# Mutating a minibinder against ribonuclease VapC

The target, ribonuclease VapC from Actinomycetes: MIVVDTGPLVAAALSGDTNHNRCVELFTSLHLNAEQLIVPAFVVTEVCFLLEREGGPKLEAGFVRSLAVGDFVVAQADAAALDRIAELISKYADLPLGLVDASVVALAEQLGVQEIATLDRRHFSVVRPHHVNAFTLLP

The starting design, a 78-residue minibinder: HFVISFLTFAQARRMFRRLLAKLEAAVGDRRAQRRYMRMLERLFAIAERMPLSRRERAELERFSRRFDRLVRRIARNQ

The two are predicted to dock like this:
Amino acid sequence: MIVVDTGPLVAAALSGDTNHNRCVELFTSLHLNAEQLIVPAFVVTEVCFLLEREGGPKLEAGFVRSLAVGDFVVAQADAAALDRIAELISKYADLPLGLVDASVVALAEQLGVQEIATLDRRHFSVVRPHHVNAFTLLP
Amino acid sequence: HFVISFLTFAQARRMFRRLLAKLEAAVGDRRAQRRYMRMLERLFAIAERMPLSRRERAELERFSRRFDRLVRRIARNQ
């Protein structure tokens, strides 16, 4: 089980992205290993915004259809996760840790997930989750 | 798979080489052998859907023959 951030999804979908090949290989390897890919609902919204802007609505619709057929599992933040998100935003205000990154942390804690797919190694190396000593960052 | 549809055959080739080497090295490890065999089966399924050149198709067939030989060897040792 892997929690997925915005960066790898956008990179894999945009052929001009510097990290395109790395992220396509990452998701292919995770699929070959039958890994369950969890995408926070806030991440879905951010990915859709970026894909529509940078790649157009056809690419965005392709991503949304992949959610519908179960390529990724969309995770909603319940009240407990939202409380934790607010705490994380306040705790890491100097970083800063935004809503979307905080949702990745909070849902990883709630699900007991250690592995995060992200391109933002600085933010996710600094954040100290309460369920493990450190995240394992992919790629 | 949306993001996997962007995989190139050059990328798949590197993955085939790595996974076939891992399967060959997994002598005596039945759990690892089963895992790598399943991963290779999934990678073949992806590659069969690619728009491959004649040269690339021939490479895929060579990987398939190597995979078949390894699977037969494993079956004989069980």

The site was mostly helical. At one end, the target's Ala12, Ala13, Leu59, Phe63 and Phe72 formed a nonpolar patch bordered by Gly62, Ser66 and Asp71. Nearby, a target helix presented a mixed face running from His20 through Val24, Glu25 and Thr28 to Leu32 and Asn33. The binder's first helix covered the patch, its second lay by Glu25, and its third met Leu32 and Asn33.

All structures and binding effects described here were computed, not measured. Each trial mutated the best design so far and was compared with it.

## Trial 1: L7R

The binder's Leu7, in the loop after its first helix, rested against the target's Val24 and Thr28. In the L7R variant, predicted recognition of the target was far poorer.

No reliable bound arrangement emerged, so the arginine's contacts were unknown. A long, charged side chain was probably ill suited to the nonpolar surface that leucine had covered. The starting design was kept.

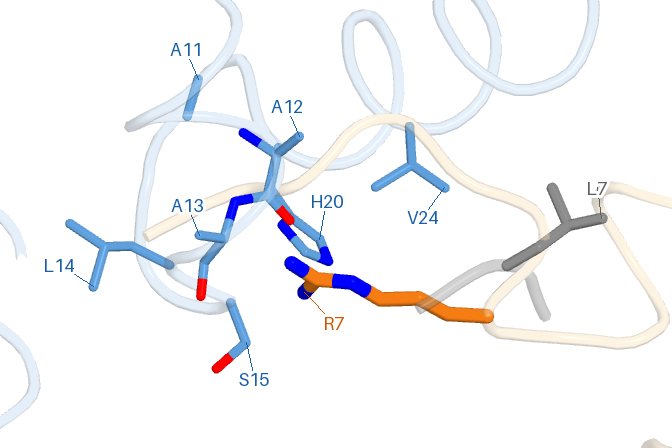
L7R near the target's His20 and Val24, with the variant overlaid on the earlier pose, the old side chain in gray, the new one in orange and target residues in blue. The close-ups each come from a single predicted structure, whose polar contacts are dashed; the text follows the consensus of the predictions, so the two can differ.

## Trial 2: F2R/R35Y

The binder's Phe2, in its first helix, touched the target's Ala13, Leu59, Gly62, Phe63 and Ser66, and its backbone hydrogen-bonded to Asp71. Arg35, in the binder's third helix, hydrogen-bonded to the target's Asn33. Swapping in F2R/R35Y was predicted to leave a much weaker binder.

The binder shifted, and Arg2 traded the patch for a hydrogen bond to the backbone of the target's Gly70. Tyr35 still bonded to Asn33. Losing the aromatic ring at position 2 seemed the likelier cause, though the mutations were not separated. Both were dropped.

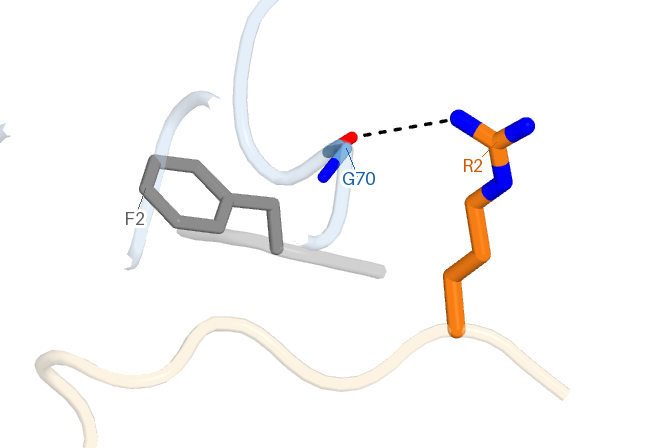
F2R beside the target's Gly70, with the old binder overlaid on the new pose.

## Trial 3: F2W/I46T

The binder's Phe2 lay on the nonpolar patch, while Ile46, in its third helix, only grazed the target's Thr28, His31 and Leu32. The F2W/I46T pair compromised predicted affinity.

Trp2 reached the target's Leu9, Ala12 and Phe72 while leaving Leu59 and Gly62, and Thr46 made no lasting target contact. The ring remained well surrounded, so the contacts offered no clear explanation. A polar threonine may have unsettled the binder's own helix packing, but neither mutation was isolated. The pair was discarded.

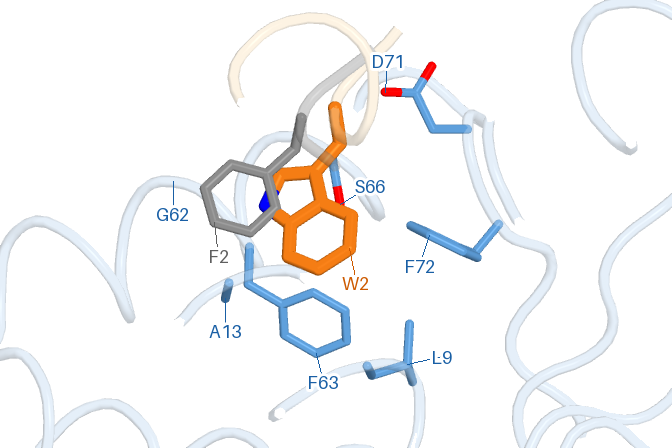
F2W among the target's Leu9, Ala13, Phe63, Ser66 and Phe72.

## Trial 4: Q11N

Gln11, in the binder's second helix, hydrogen-bonded to the backbone of the target's Asn21 and leaned on Glu25. In a word, the prediction for Q11N was "better."

Asn11 hydrogen-bonded to both Asn21 and Glu25. The binder's Arg18 also gained a salt bridge to Glu25, and its Met15 reached the target's Ser29. Being one carbon shorter, asparagine may have let the helix settle more favorably against this polar stretch. Q11N was carried forward in the best design so far.

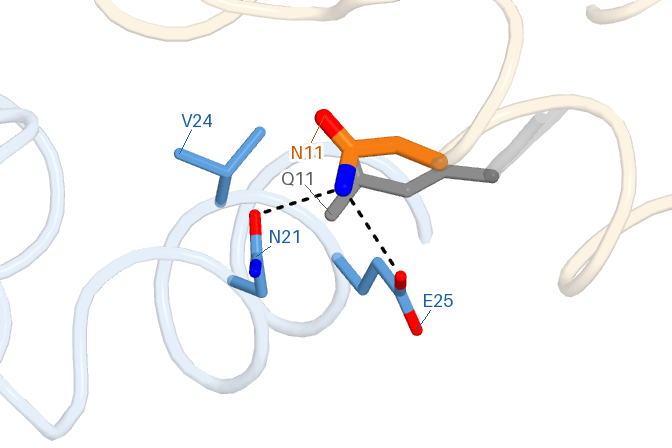
Q11N beside the target's Asn21, Val24 and Glu25.

## Trial 5: F2I

The binder's Phe2 now touched the target's Phe72 as well as its original partners. When F2I was examined, predicted binding was greatly diminished.

Ile2 kept the backbone bond to Asp71, but its side chain met only Ser66 and Phe72 on the target. Hydrophobicity alone was apparently insufficient, since a compact, branched side chain could not span the patch as a flat ring did. Phe2 stayed.

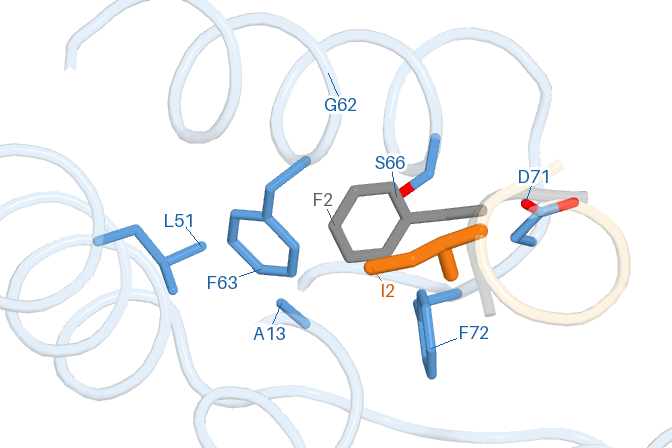
F2I with the target's Ala13, Phe63, Ser66 and Phe72.

## Trial 6: H1N/F2W

The binder's terminal His1 touched the target's His31 and hydrogen-bonded to Asp71, next to Phe2 on the patch. In the H1N/F2W variant, predicted recognition of the target was better.

Asn1 hydrogen-bonded to His31. Trp2 contacted the target's Leu9, Ala12, Ala13, Phe63, Ser66, Asp71 and Phe72, preserving the backbone bond to Asp71. The larger ring plausibly filled the patch more completely, but it could not take sole credit: F2W had fared worse in trial 3, paired with I46T and without Q11N. Both mutations joined Q11N in the best design so far.

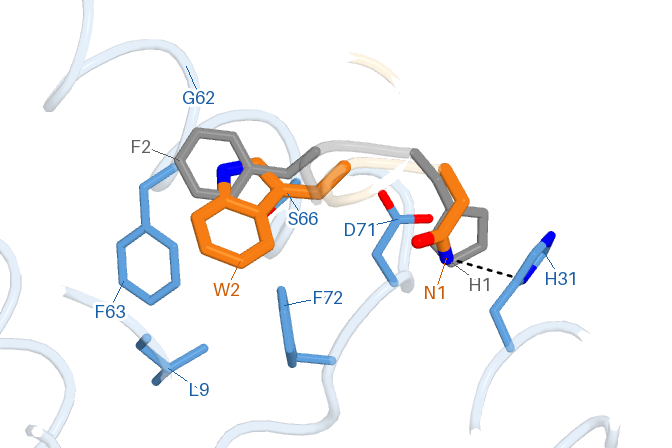
H1N/F2W with the target's Leu9, His31, Phe63, Asp71 and Phe72.

## Trial 7: M39F

Met39, in the binder's third helix, lay against the target's Ser29, Leu32 and Asn33. Swapping in M39F gave a much weaker predicted binder.

Phe39 touched the same residues, but the binder's Trp2 lost the target's Leu9, Ala12 and Asp71. A rigid ring in place of flexible methionine may have changed how the whole binder sat. Met39 was retained.

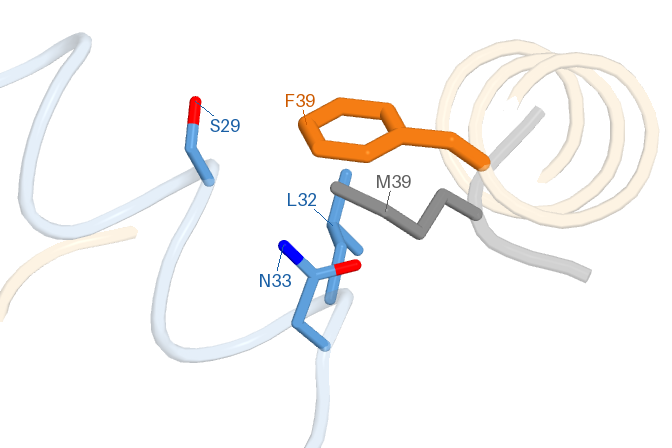
M39F against the target's Ser29, Leu32 and Asn33.

## Trial 8: W2K/F6Q

The binder's Trp2 filled the patch, and Phe6, a helical turn away, touched the target's Ala12, Ala13 and Leu59. The W2K/F6Q pair severely compromised predicted affinity.

Lys2 retained only Ser66 and the backbone bond to Asp71, while Gln6 just brushed the target's Ala12, Ala13 and His20. Replacing both rings with polar groups presumably left the patch poorly covered, although each mutation's share was unknown. Neither was kept.

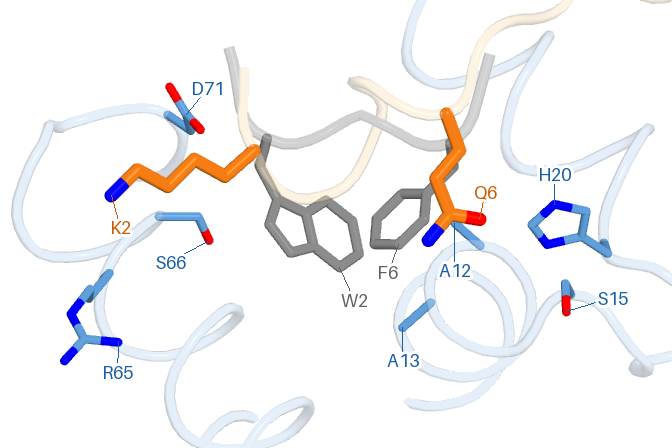
W2K/F6Q near the target's Ala12, Ala13, His20, Ser66 and Asp71.

## Trial 9: N11V/M15I

In the binder's second helix, Asn11 hydrogen-bonded to the target's Asn21 and Glu25, and Met15 touched Glu25, Thr28 and Ser29. The one-word prediction for N11V/M15I was "neutral."

Val11 nestled against the target's Asn21, Val24 and Glu25, and Ile15 kept Glu25 and Thr28. Nonpolar contact may have offset the lost hydrogen bonds. With trial 4, this suggested that compactness mattered more than polarity at position 11. With no clear gain, the pair was not adopted.

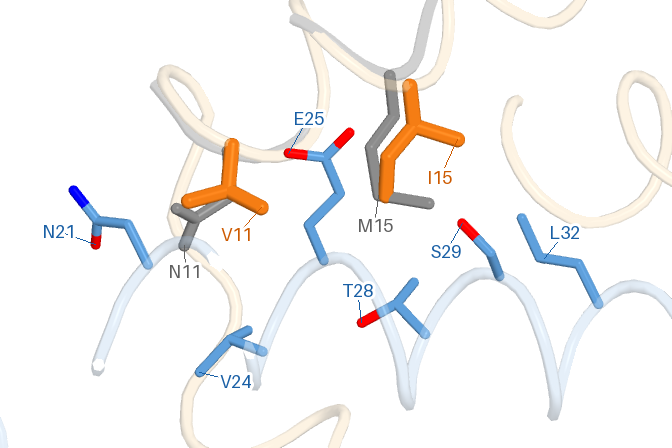
N11V/M15I along the target's Asn21, Val24, Glu25, Thr28 and Ser29.

## Trial 10: L7K

The binder's Leu7 still covered the target's Val24 and Thr28. With L7K in place, predicted binding was sharply diminished.

As with arginine, the complex could not be modelled with confidence. Both results suggested that this spot could not accommodate a long side chain whose positive charge needed water or an acidic partner. Leu7 stayed.

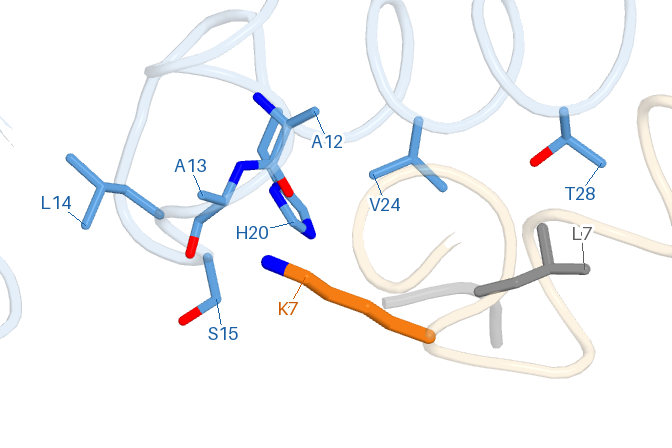
L7K near the target's Val24 and Thr28, with the variant overlaid on the earlier pose.

## Trial 11: R42L/L43V

The binder's Arg42 and Leu43, in its third helix, both touched the target's Leu32, and Arg42 also hydrogen-bonded to that residue's backbone. In the R42L/L43V variant, predicted recognition was far poorer.

Leu42 kept the contact but could not make the bond, and the shorter Val43 hardly reached Leu32. The binder's Trp2 also moved off the target's Leu9 and Ala12. Either mutation, or both, may have loosened the hold around Leu32. The pair was dropped.

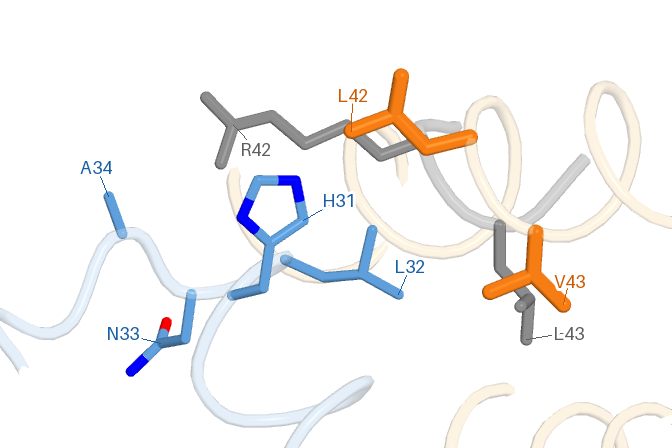
R42L/L43V beside the target's His31, Leu32 and Asn33.

## Trial 12: R14H

Arg14, in the binder's second helix, formed a salt bridge with the target's Glu25. Swapping in R14H was predicted to leave an about equally good binder.

His14 stayed against Glu25 and hydrogen-bonded to it. A neutral donor apparently sufficed, perhaps because the binder's Asn11 and Arg18 also engaged this carboxylate. Arg14 was kept.

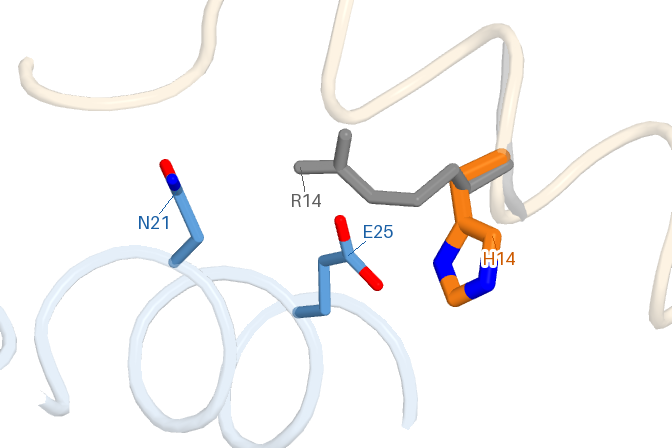
R14H with the target's Asn21 and Glu25.

## Trial 13: W2Q

The binder's Trp2 spanned the patch from the target's Leu9 to Phe72. The W2Q mutation heavily compromised predicted affinity.

Gln2 kept the backbone bond to Asp71 but left the patch to hydrogen-bond with the target's His31, which the binder's Asn1 no longer touched. As a single mutation, it showed the ring's importance directly: a new hydrogen bond evidently could not replace the buried nonpolar surface. Trp2 remained.

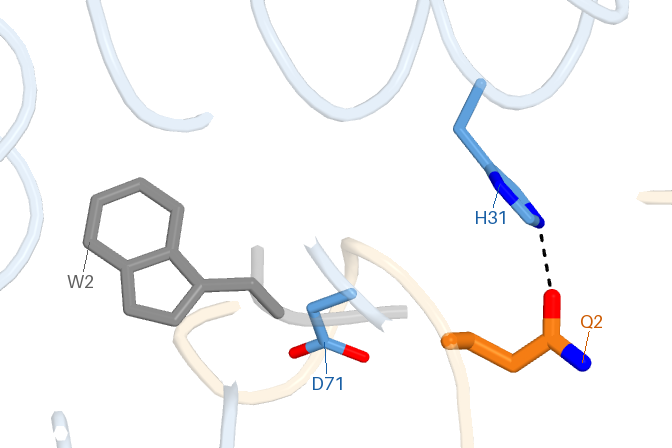
W2Q with the target's His31 and Asp71, with the old binder overlaid on the new pose.

## Trial 14: M39A

The binder's Met39 reached across the target's Ser29, Leu32 and Asn33. Summed up in a word, the prediction for M39A was "worse."

Ala39 lost Ser29 and only skimmed Leu32 and Asn33, while the binder's Trp2 lost the target's Leu9 and Ala12. A methyl group was probably too small to support the third helix here, though it cost less than phenylalanine had. M39A was set aside.

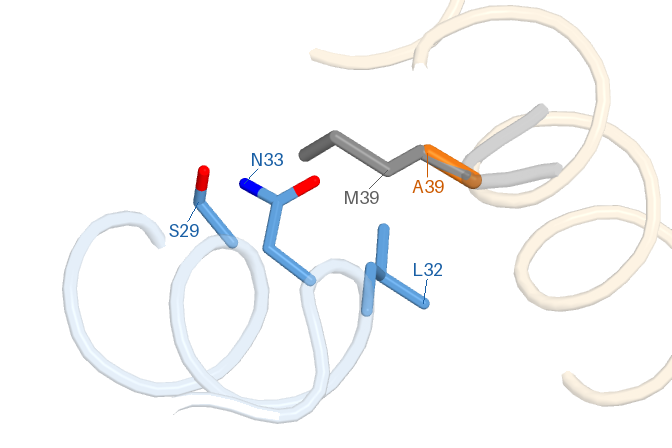
M39A facing the target's Ser29, Leu32 and Asn33.

## Trial 15: M39L

M39L replaced the same binder methionine, at the target's Ser29, Leu32 and Asn33, with a branched residue of similar size. Predicted binding was diminished by it.

Leu39 held Leu32 and Asn33 but missed Ser29, and a new hydrogen bond from the binder's Arg35 to Asn33 did not compensate. Taken together, phenylalanine, alanine and leucine suggested that the site preferred a long, slender, flexible side chain. Met39 stayed.

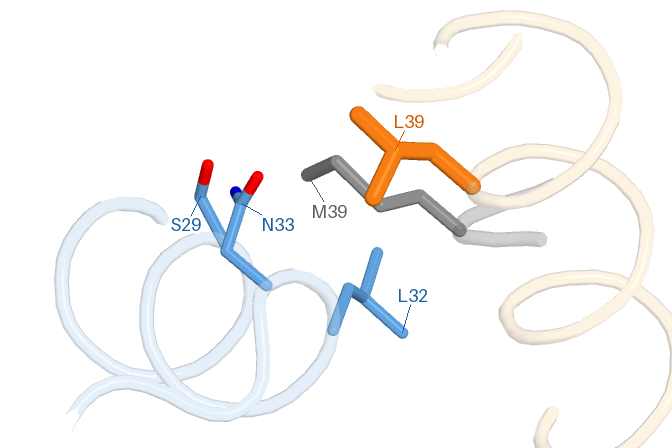
M39L next to the target's Ser29, Leu32 and Asn33.

## Trial 16: N1Y/L7T

The binder's Asn1 hydrogen-bonded to the target's His31, and Leu7 covered Val24 and Thr28. In the N1Y/L7T variant, predicted recognition was much poorer.

Tyr1 lay against His31 and Asp71 without that bond. Thr7 hydrogen-bonded to Thr28 but gave up Val24, and the binder's Trp2 lost the target's Leu9, Ala12 and Asp71. The result fitted a need for nonpolar bulk at position 7, although N1Y may also have contributed. Both were discarded.

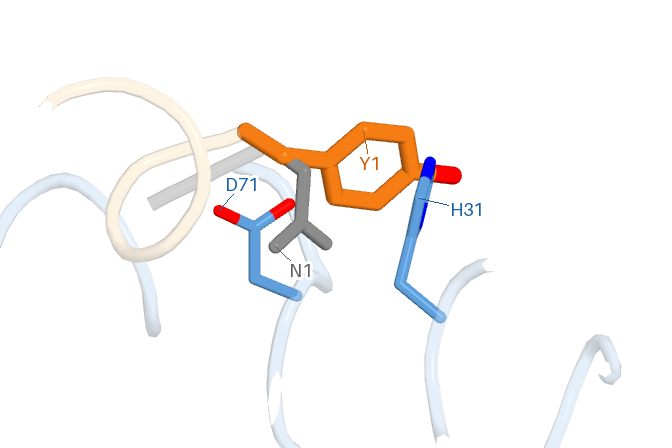
N1Y beside the target's His31 and Asp71.

## Trial 17: R18K

Arg18, in the binder's second helix, made a salt bridge with the target's Glu25. Swapping in R18K left a binder of about the same predicted strength.

Lys18 had no persistent target contact, so this bridge appeared dispensable, perhaps because the binder's Asn11 and Arg14 already served Glu25. Arg18 was retained.

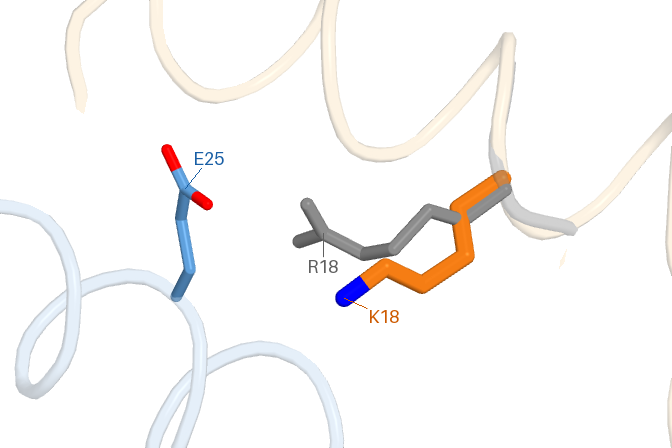
R18K with the target's Glu25.

## The final design

The best design overall carried H1N/F2W/Q11N: NWVISFLTFANARRMFRRLLAKLEAAVGDRRAQRRYMRMLERLFAIAERMPLSRRERAELERFSRRFDRLVRRIARNQ

It was predicted to bind far better than the starting design, and its interface was modelled with confidence.

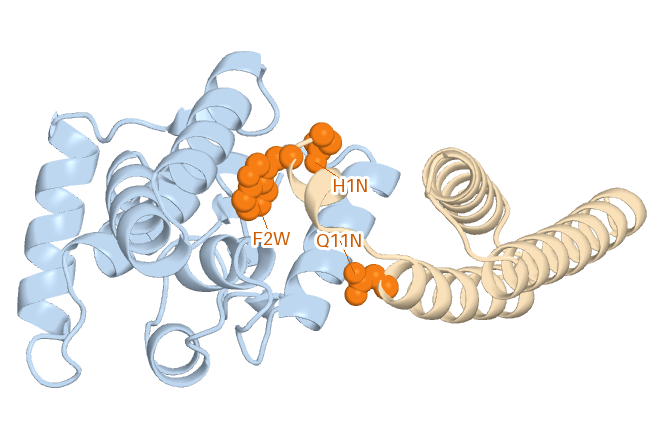
The whole final complex, with the target in pale blue, the binder in pale orange and the side chains that differ from the start as orange spheres.

## What this target wants from a binder

The predictions favored a large aromatic side chain at binder position 2, covering the target's patch around Ala13, Phe63 and Phe72, with a backbone hydrogen bond to Asp71. The best design used tryptophan there, flanked by Asn1 and Phe6, though neither neighbor was tested alone. They also favored leucine at position 7, over the target's Val24 and Thr28, and flexible methionine at position 39, against Ser29, Leu32 and Asn33. The binder's Arg42 and Leu43 were best kept as a pair around the target's Leu32.

The binder's second helix, facing the target's Glu25, was more forgiving. The predictions preferred compact asparagine to glutamine at position 11, and tolerated N11V/M15I, R14H and R18K in separate trials.

They argued against small, polar or charged side chains at position 2, a positive charge at position 7, and a ring, a branch or a mere methyl group at position 39.